# Tuning a minibinder against an Actinomyces helix-turn-helix regulator

The target is a helix-turn-helix transcriptional regulator from Actinomyces, or possibly one domain of it.

Target sequence: MMRASSASRPDLVLSALLVDQAEPWVTTTRRLARSGASAREAARALDWSERTLRRRMLKNFGYGYATLVRVERAHRARSLLQRGLSPADVSAMTGYADQSHLTREFARMVGVTPAQFSEAAKRSTLLPSGSSTVA

The binder is a helical miniprotein of 90 residues.

Starting design: MSREVEELAEEYARLREEFAAVGEPSTELDAIGLRIEVYLDMAESLLEGGYPEDIEQIRQLIEEIRRNIEAYKRALERLKRRKREEDRNR

This is the structural model for those sequences.
Amino acid sequence: MMRASSASRPDLVLSALLVDQAEPWVTTTRRLARSGASAREAARALDWSERTLRRRMLKNFGYGYATLVRVERAHRARSLLQRGLSPADVSAMTGYADQSHLTREFARMVGVTPAQFSEAAKRSTLLPSGSSTVA
Amino acid sequence: MSREVEELAEEYARLREEFAAVGEPSTELDAIGLRIEVYLDMAESLLEGGYPEDIEQIRQLIEEIRRNIEAYKRALERLKRRKREEDRNR
């Protein structure tokens, strides 16, 4: 049996190379989600059907592409709000349907509205007189 | 409170490095991480402002950060366990 262990090294090396090639789709998928690509666009970029993309996401990681898009979109929104962009501009730049959609999705994801986040960010530059309450 | 927020930010940074080291995506960890990052940003900005009326909100944010860091740790442990089981079955 010891010779079988040694003789298996070439197969192990080939398997490792194939696994390394398979991981690039994960990196590509996150980049596409971050850019706001639809499931159709992402599948097309991978040269896959939408069914294949969904199956690969669910089988390997237990969640779908749409969920990844929602999280990545919220991350972009946070970054732009931190830079001082208005919620209206942020919604237009990040692929939310409108400012109301941004507000609902951001609040659902994080527990605070874009307005609340922006108001807190302004406290680092405002004179003492502000309220911590937001509409 | 300022030191408390700094310590929480450092703890989260270490957990993010652990997550990256697993090499697997997790939408759950991404979502919890987003909450922690937003709350840290808010707490840091309010602390920099130094307004007395913000103290209660800062305290509430610290509690939220702690709760979400614990949730992050639990989710990360589940991801590591799932990965080990998959490796064992190969």

The site is mostly helical. A binder loop lies near the target's Val26, Arg30, Phe61 and Tyr63. The binder's second helix runs across the target's Arg78, Val110 and Phe117, and the following turn reaches the target's Arg123.

Nothing here was tested at the bench: both the structures and the effects on binding are model predictions. Each mutant carries substitutions in the binder and is compared with the baseline, the best design up to that point.

## Gln57→Glu

This substitution is predicted to be deleterious. Position 57 lies in the binder's third helix, and neither side chain keeps a stable contact with the target. The mutant adds a negative charge, but the contacts do not explain the loss. The starting design remains the baseline.

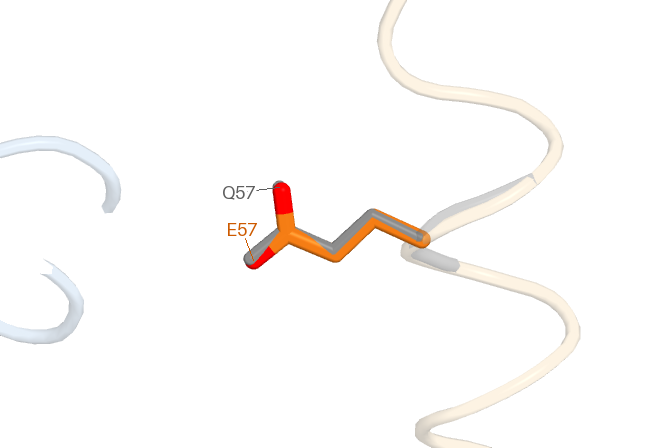
Gln57→Glu, with the old side chain in gray and the new in orange; target residues, blue in the close-ups, are too distant to appear here. These views use one predicted model apiece and draw its polar contacts as dashes; only those that persist from model to model count as bonds in the text.

## Thr27→Ile + Tyr51→Arg

The pair is predicted to be neutral and is not kept. In the loop, Thr27 rests against the target's Tyr63 and Thr67, while the greasier Ile reaches Phe61, Tyr63 and Leu68. After the second helix, Tyr51 lies against the target's Arg123, Leu126 and Pro128 and hydrogen-bonds to the Leu127 backbone. Arg keeps only Arg123, pairing two positive charges. The binder repositions, and a gain at one site may be cancelling a loss at the other.

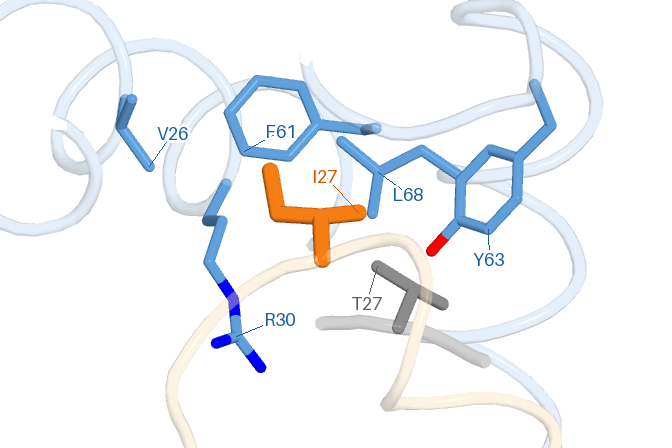
Thr27→Ile beside the target's Val26, Arg30, Phe61, Tyr63 and Leu68.

## Asp30→Ala

Alanine here is predicted to be harmless, and the baseline stands. The binder's loop residue Asp30 forms a salt bridge with the target's Arg30 but also sits near its negative Glu72. Ala gives up both the attraction and the repulsion, which may roughly balance, and touches the target's Tyr63. As the binder resettles, its Pro25 leaves the target's Phe61.

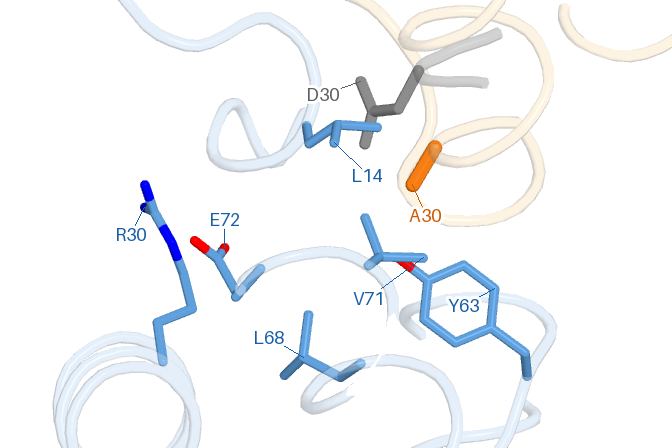
Asp30→Ala with the target's Arg30, Tyr63, Val71 and Glu72 nearby.

## Ser26→Phe + Thr27→Met

The modelled interaction gets stronger, and this mutant becomes the baseline. Ser26 only grazes the target's Tyr63, and Phe finds no lasting partner. Met27 reaches well beyond the old threonine, nestling among the target's Arg30, Met57, Phe61 and Leu68 while its backbone hydrogen-bonds to Tyr63. The binder moves, and its Glu28 replaces Pro25 against the target's Phe61.

A long, flexible, nonpolar side chain suits this largely hydrophobic patch. That makes methionine a plausible contributor, though the two substitutions cannot be credited separately.

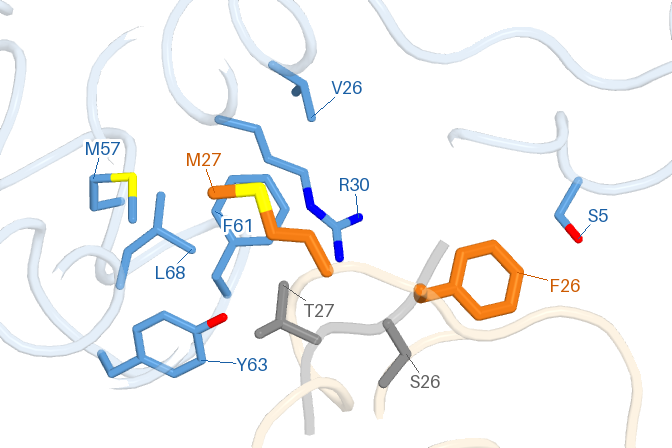
Ser26→Phe + Thr27→Met near the target's Val26, Arg30, Met57, Phe61, Tyr63 and Leu68.

## Glu37→Gln + Tyr39→Met

No clear change in binding is computed, so neither second-helix substitution is carried forward. Gln37 gives up glutamate's salt bridge to the target's Arg78 and hydrogen-bonds to the backbone of its Ala7 instead. Met39 merely brushes the target's Val110, which tyrosine both touches and hydrogen-bonds. The binder shifts, and its Glu48 loses a hydrogen bond to the target's Ser124. These losses appear tolerable, perhaps partly because the binder's Asp41 also pairs with that arginine.

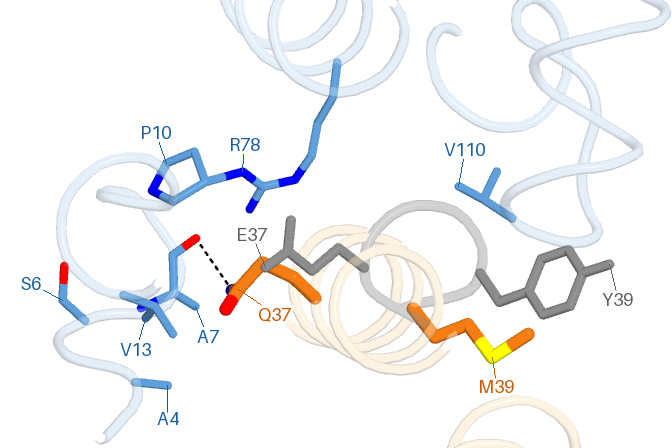
Glu37→Gln + Tyr39→Met with the target's Ala7, Arg78 and Val110.

## Tyr39→Leu + Tyr51→Arg

This combination is computed to be unfavorable and is dropped. Leu39 loses tyrosine's hold on the target's Val110. Arg51 still touches the target's Arg123, but brings a like charge to it, and in the altered pose the binder's Glu53 no longer forms its salt bridge there. Either substitution could be responsible.

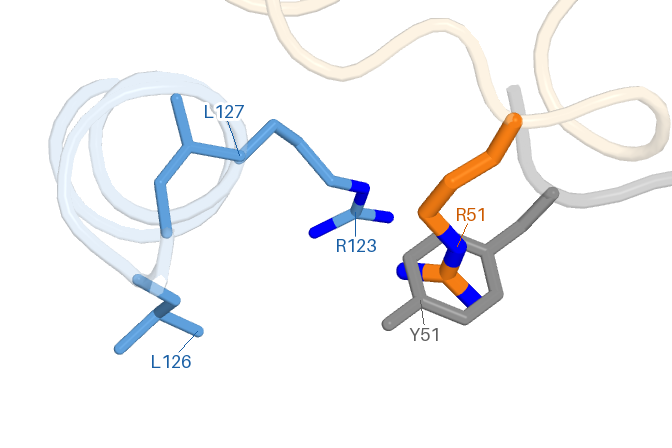
Tyr51→Arg beside the target's Arg123, Leu126 and Leu127.

## Phe26→Tyr + Tyr51→Gly

The result is a predicted loss, and the baseline is unchanged. Neither aromatic ring at position 26 engages the target consistently. Gly51 has no side chain to lay against the target's Arg123 as tyrosine does, and it may loosen the loop. That makes glycine the likelier cause, though this pair cannot establish it.

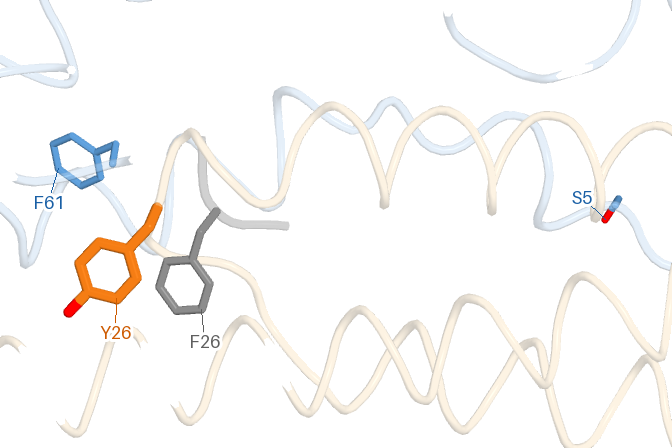
Phe26→Tyr with the target's Ser5 and Phe61.

## Ala31→Ser

Serine is predicted to be neutral and is not adopted. At this loop position, Ala skims the target's Val71 and Ser skims its Met109, so the new hydroxyl seems to have little to work with. The binder adjusts its placement, and its Glu48 loses the hydrogen bond to the target's Ser124.

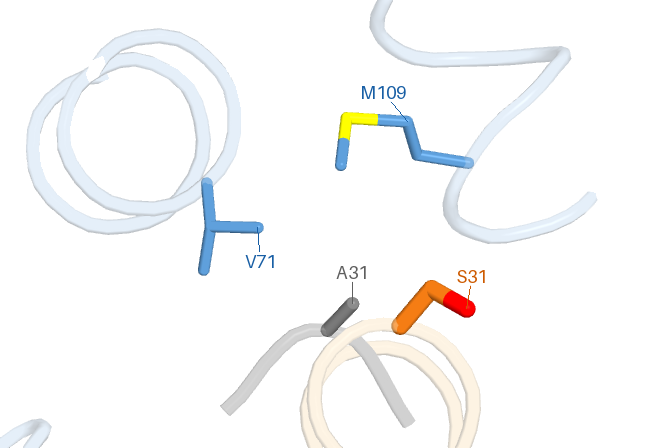
Ala31→Ser with the target's Val71 and Met109.

## Ser45→Thr + Glu53→Arg

This mutant is predicted to be severely harmful and is discarded. In the baseline, second-helix Ser45 sits against the target's Ala121, and third-helix Glu53 forms a salt bridge with its Arg123. The mutant cannot be placed reliably on the target, so its contacts are unknown. Charge reversal could turn attraction into repulsion, and branched threonine could crowd a close fit, but both explanations are inferences.

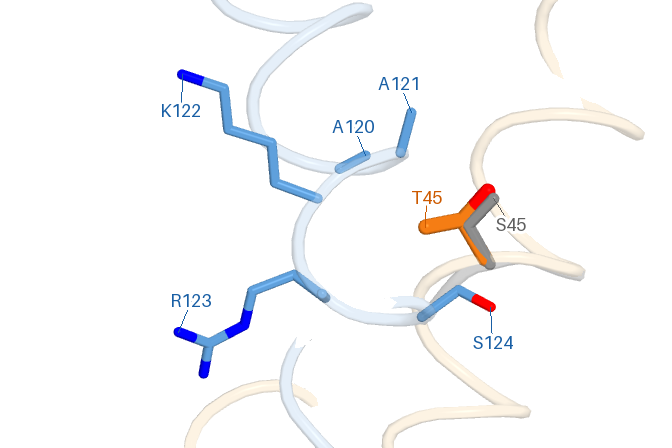
Ser45→Thr shown with the target's Ala120, Ala121, Arg123 and Ser124.

## Glu28→Pro

Proline brings a large predicted gain and joins the baseline. Where Glu28 leans on the target's Phe61, Pro fits against its Arg30, Leu68 and Val71 and takes over from Met27 the backbone hydrogen bond to the target's Tyr63.

The neighbors change too. The binder's Phe26 now lies against the target's Val26 and Thr27, with a backbone hydrogen bond to its Arg30. The binder's Asp30 is no longer close to the target's Glu72. Proline restricts backbone rotation, so it probably holds the loop in a shape that fits, while also offering a nonpolar ring in place of a charge.

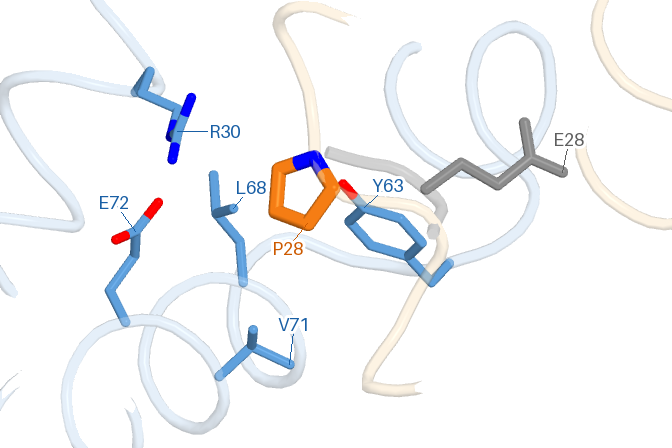
Glu28→Pro among the target's Arg30, Tyr63, Leu68, Val71 and Glu72.

## Tyr51→Ser

With serine, the modelled interaction gets weaker, so tyrosine stays. Its ring covers the target's Arg123 and Leu126, whereas Ser maintains no contact. The binder's Ser45 also parts from the target's Ala121. This single substitution suggests that position 51 needs enough bulk to reach across.

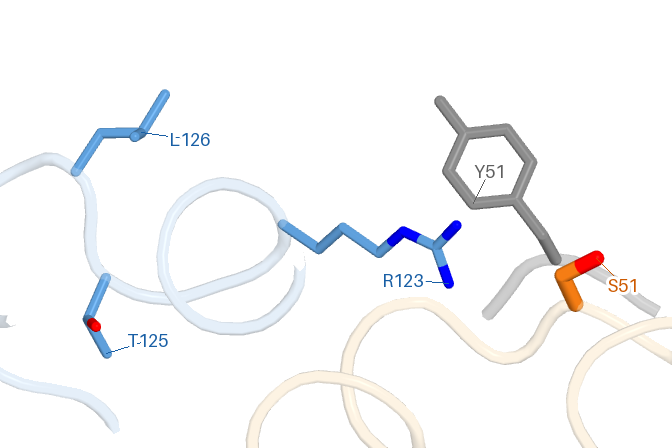
Tyr51→Ser near the target's Arg123, Thr125 and Leu126.

## Met27→Thr + Tyr51→Arg

Together these are predicted to be deleterious, and both are set aside. Met27 spans the target's Val26, Arg30, Met57, Phe61 and Leu68, while Thr only grazes Phe61 and Tyr63. Arg51 loses the target's Leu126 and again brings positive charge to its Arg123.

The binder also moves. Its Phe26 leaves the target's Val26 and Thr27, and its Pro28 slides from the target's Leu68 to Asn60 and Phe61. A restored salt bridge from binder Asp30 to target Arg30 does not appear to compensate. The blame could fall on either substitution.

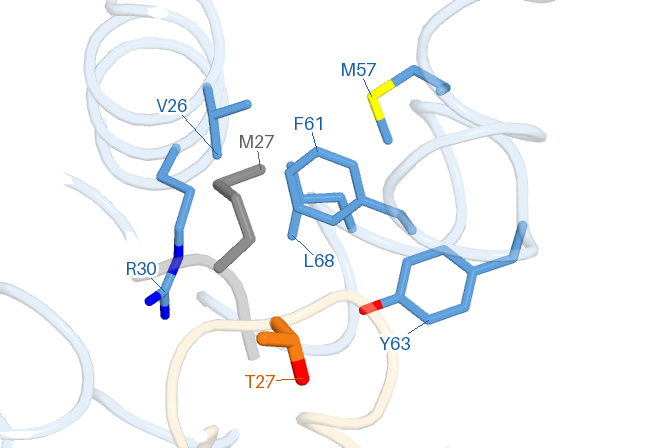
Met27→Thr with the target's Val26, Arg30, Met57, Phe61, Tyr63 and Leu68.

## Tyr51→Ile

Isoleucine is predicted to be harmless, though it does not displace the baseline. It keeps the contact with the target's Arg123 and gives up Leu126. Elsewhere, the binder's Glu53 loses its salt bridge and Lys83 leaves the target's Leu17, while the binder's Arg82 meets the target's Lys59. Compared with serine, this suggests that nonpolar bulk is enough, even without a ring.

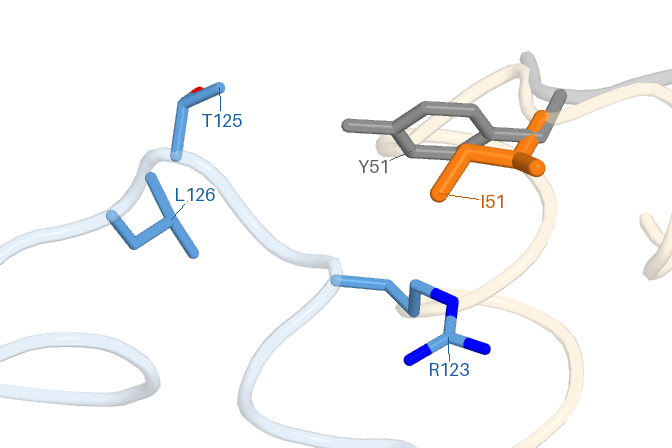
Tyr51→Ile near the target's Arg123, Thr125 and Leu126.

## Asp30→Thr

This substitution is computed to be unfavorable and is not retained. In the current baseline, Asp30 only skims the target's Tyr63, Thr67 and Val71. Thr presses against Val71 and hydrogen-bonds to the target's His75, but the binder shifts. Its Met27 regains the hydrogen bond to the target's Tyr63, and its Pro28 meets the target's Phe61, while its Phe26 loses the target's Val26, Thr27 and Arg30. The new contacts seem to cost the loop its better arrangement.

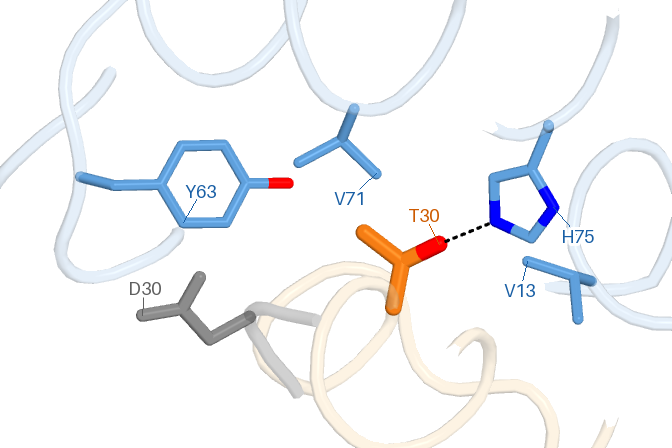
Asp30→Thr with the target's Val13, Tyr63, Val71 and His75.

## Tyr39→Phe

Removing the hydroxyl is predicted to be neutral, and the baseline keeps tyrosine. Phe still rests on the target's Val110 but cannot hydrogen-bond to its backbone. That bond apparently adds little, perhaps because water can satisfy the same groups.

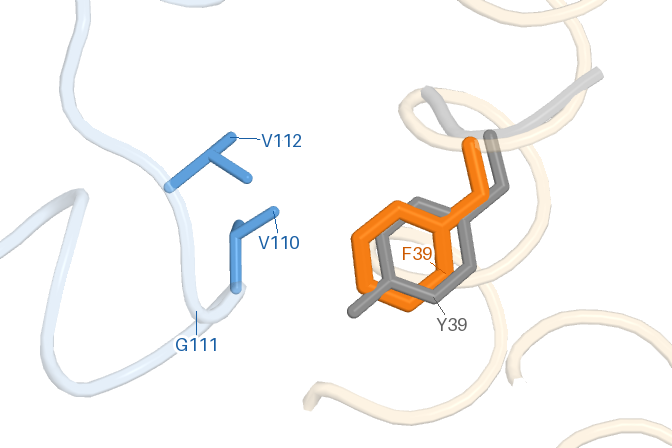
Tyr39→Phe beside the target's Val110, Gly111 and Val112.

## Asp30→Glu + Glu86→Asp

The modelled interaction gets much weaker, and the pair is dropped. The longer Glu30 touches the target's Val71 and forms a salt bridge with its Arg30, but also approaches its Glu72. In the third helix, the shorter Asp86 hardly reaches the target's Lys59, which glutamate lies against.

Binder Tyr51 gains a hydrogen bond to the target's Leu127 backbone, but the loop rearranges much as it does with Thr30, stripping binder Phe26 of the same contacts. That resemblance points toward position 30, without clearing Asp86.

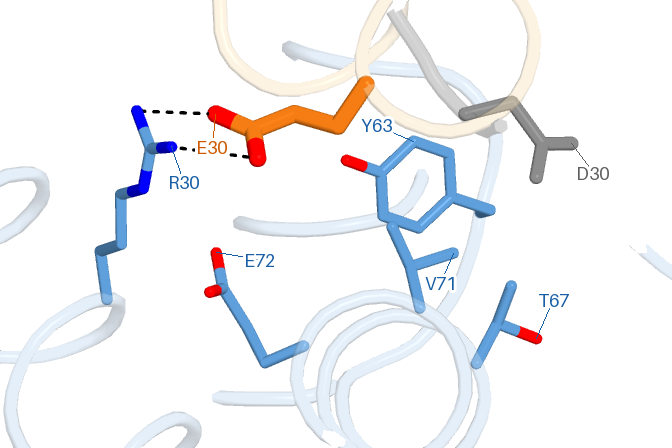
Asp30→Glu among the target's Arg30, Tyr63, Thr67, Val71 and Glu72.

## Asp41→Glu

Lengthening this acid is predicted to be harmful, so aspartate stays. Both side chains form a salt bridge from the second helix to the target's Arg78, but only Asp also fits against its Gln82 and Phe117. The binder is displaced: its Phe26 loses side-chain contact with the target's Thr27 and Arg30, and its Met27 leaves the target's Met57, although its Asp30 settles on the target's Tyr63. Length seems to matter here even when charge is preserved.

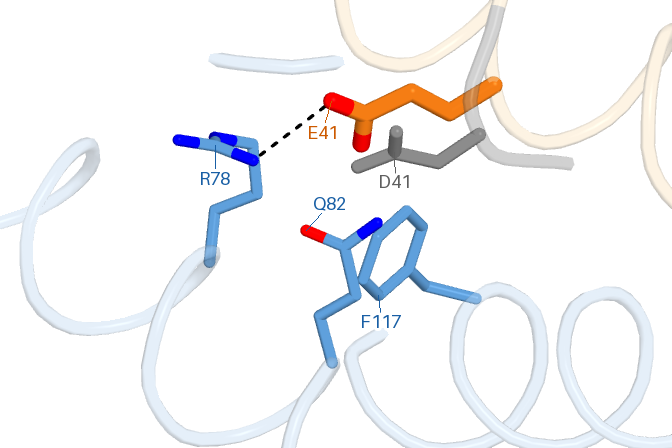
Asp41→Glu with the target's Arg78, Gln82 and Phe117.

## Phe26→Tyr

On its own, this substitution is predicted to be neutral, leaving the baseline in place. Phe26 touches the target's Val26, Thr27 and Arg30, and its backbone hydrogen-bonds to the target's Leu17 and Arg30. Tyr keeps Val26 and the Arg30 bond, trading the rest for the target's Val19 and Ala22. Either ring appears to find a suitable surface.

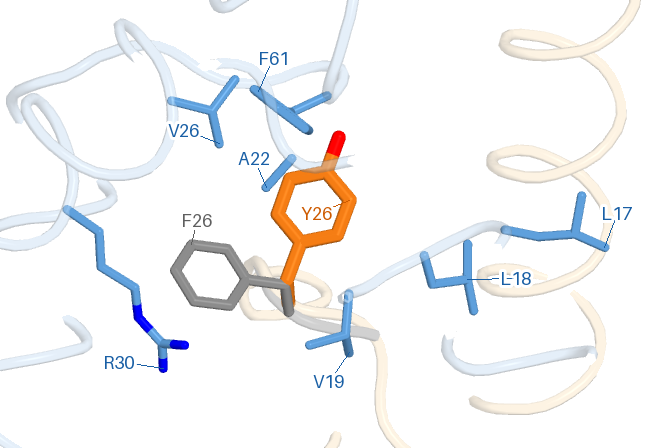
Phe26→Tyr near the target's Leu17, Val19, Ala22, Val26 and Arg30.

## The resulting design

The best design carries Ser26→Phe + Thr27→Met + Glu28→Pro. It is predicted to bind far better than the starting design, and its interface is modelled with confidence.

Final design: MSREVEELAEEYARLREEFAAVGEPFMPLDAIGLRIEVYLDMAESLLEGGYPEDIEQIRQLIEEIRRNIEAYKRALERLKRRKREEDRNR

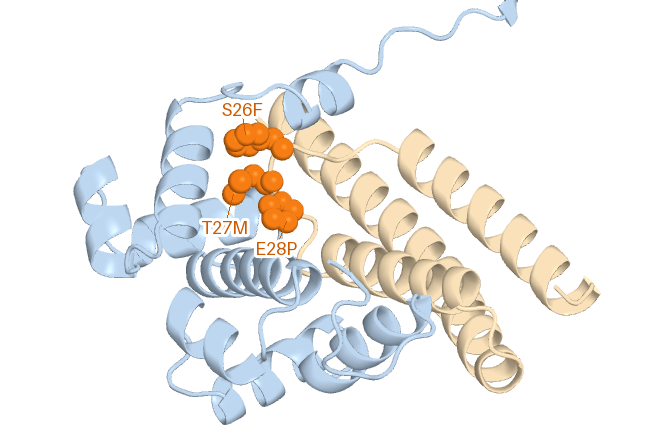
The whole complex, with the target in pale blue, the binder in pale orange and the substituted side chains as orange spheres.

## What this target wants from a binder

The predictions favor a firm, nonpolar loop against the target's Val26, Arg30, Phe61 and Leu68. That means an aromatic ring at binder position 26, a long hydrophobic side chain such as Met at 27, and Pro at 28, the only substitution with a predicted gain on its own. With that loop in place, position 30 fares best as a lightly engaged Asp. Replacements that reach further into the target coincide with Phe26 losing contacts.

Along the second helix, binder Leu34, Val38, Met42 and Leu46 cover the target's surface around Val110, Phe117 and Ala120. The third helix adds Leu76 and Leu79 against the target's Leu14 and Leu17. None of these leucines, nor Val38 or Met42, was varied, so their roles rest on the modelled structure alone. Binder position 41 favors the short Asp beside the target's Arg78, while position 39 accepts Tyr or Phe.

Around the target's Arg123, the predictions favor a bulky, uncharged residue at binder position 51, such as Tyr or Ile, with the acidic Glu53 and Asp54 nearby. They argue against a tiny side chain at 51 or a longer acid at 41. Positive charge at 51 or 53 also looks risky, though it was only tried in combinations. Even the noncontacting Gln57 is better left alone than changed to Glu. Throughout, a new hydrogen bond or salt bridge is worth judging by what the rest of the modelled interface gives up to make it.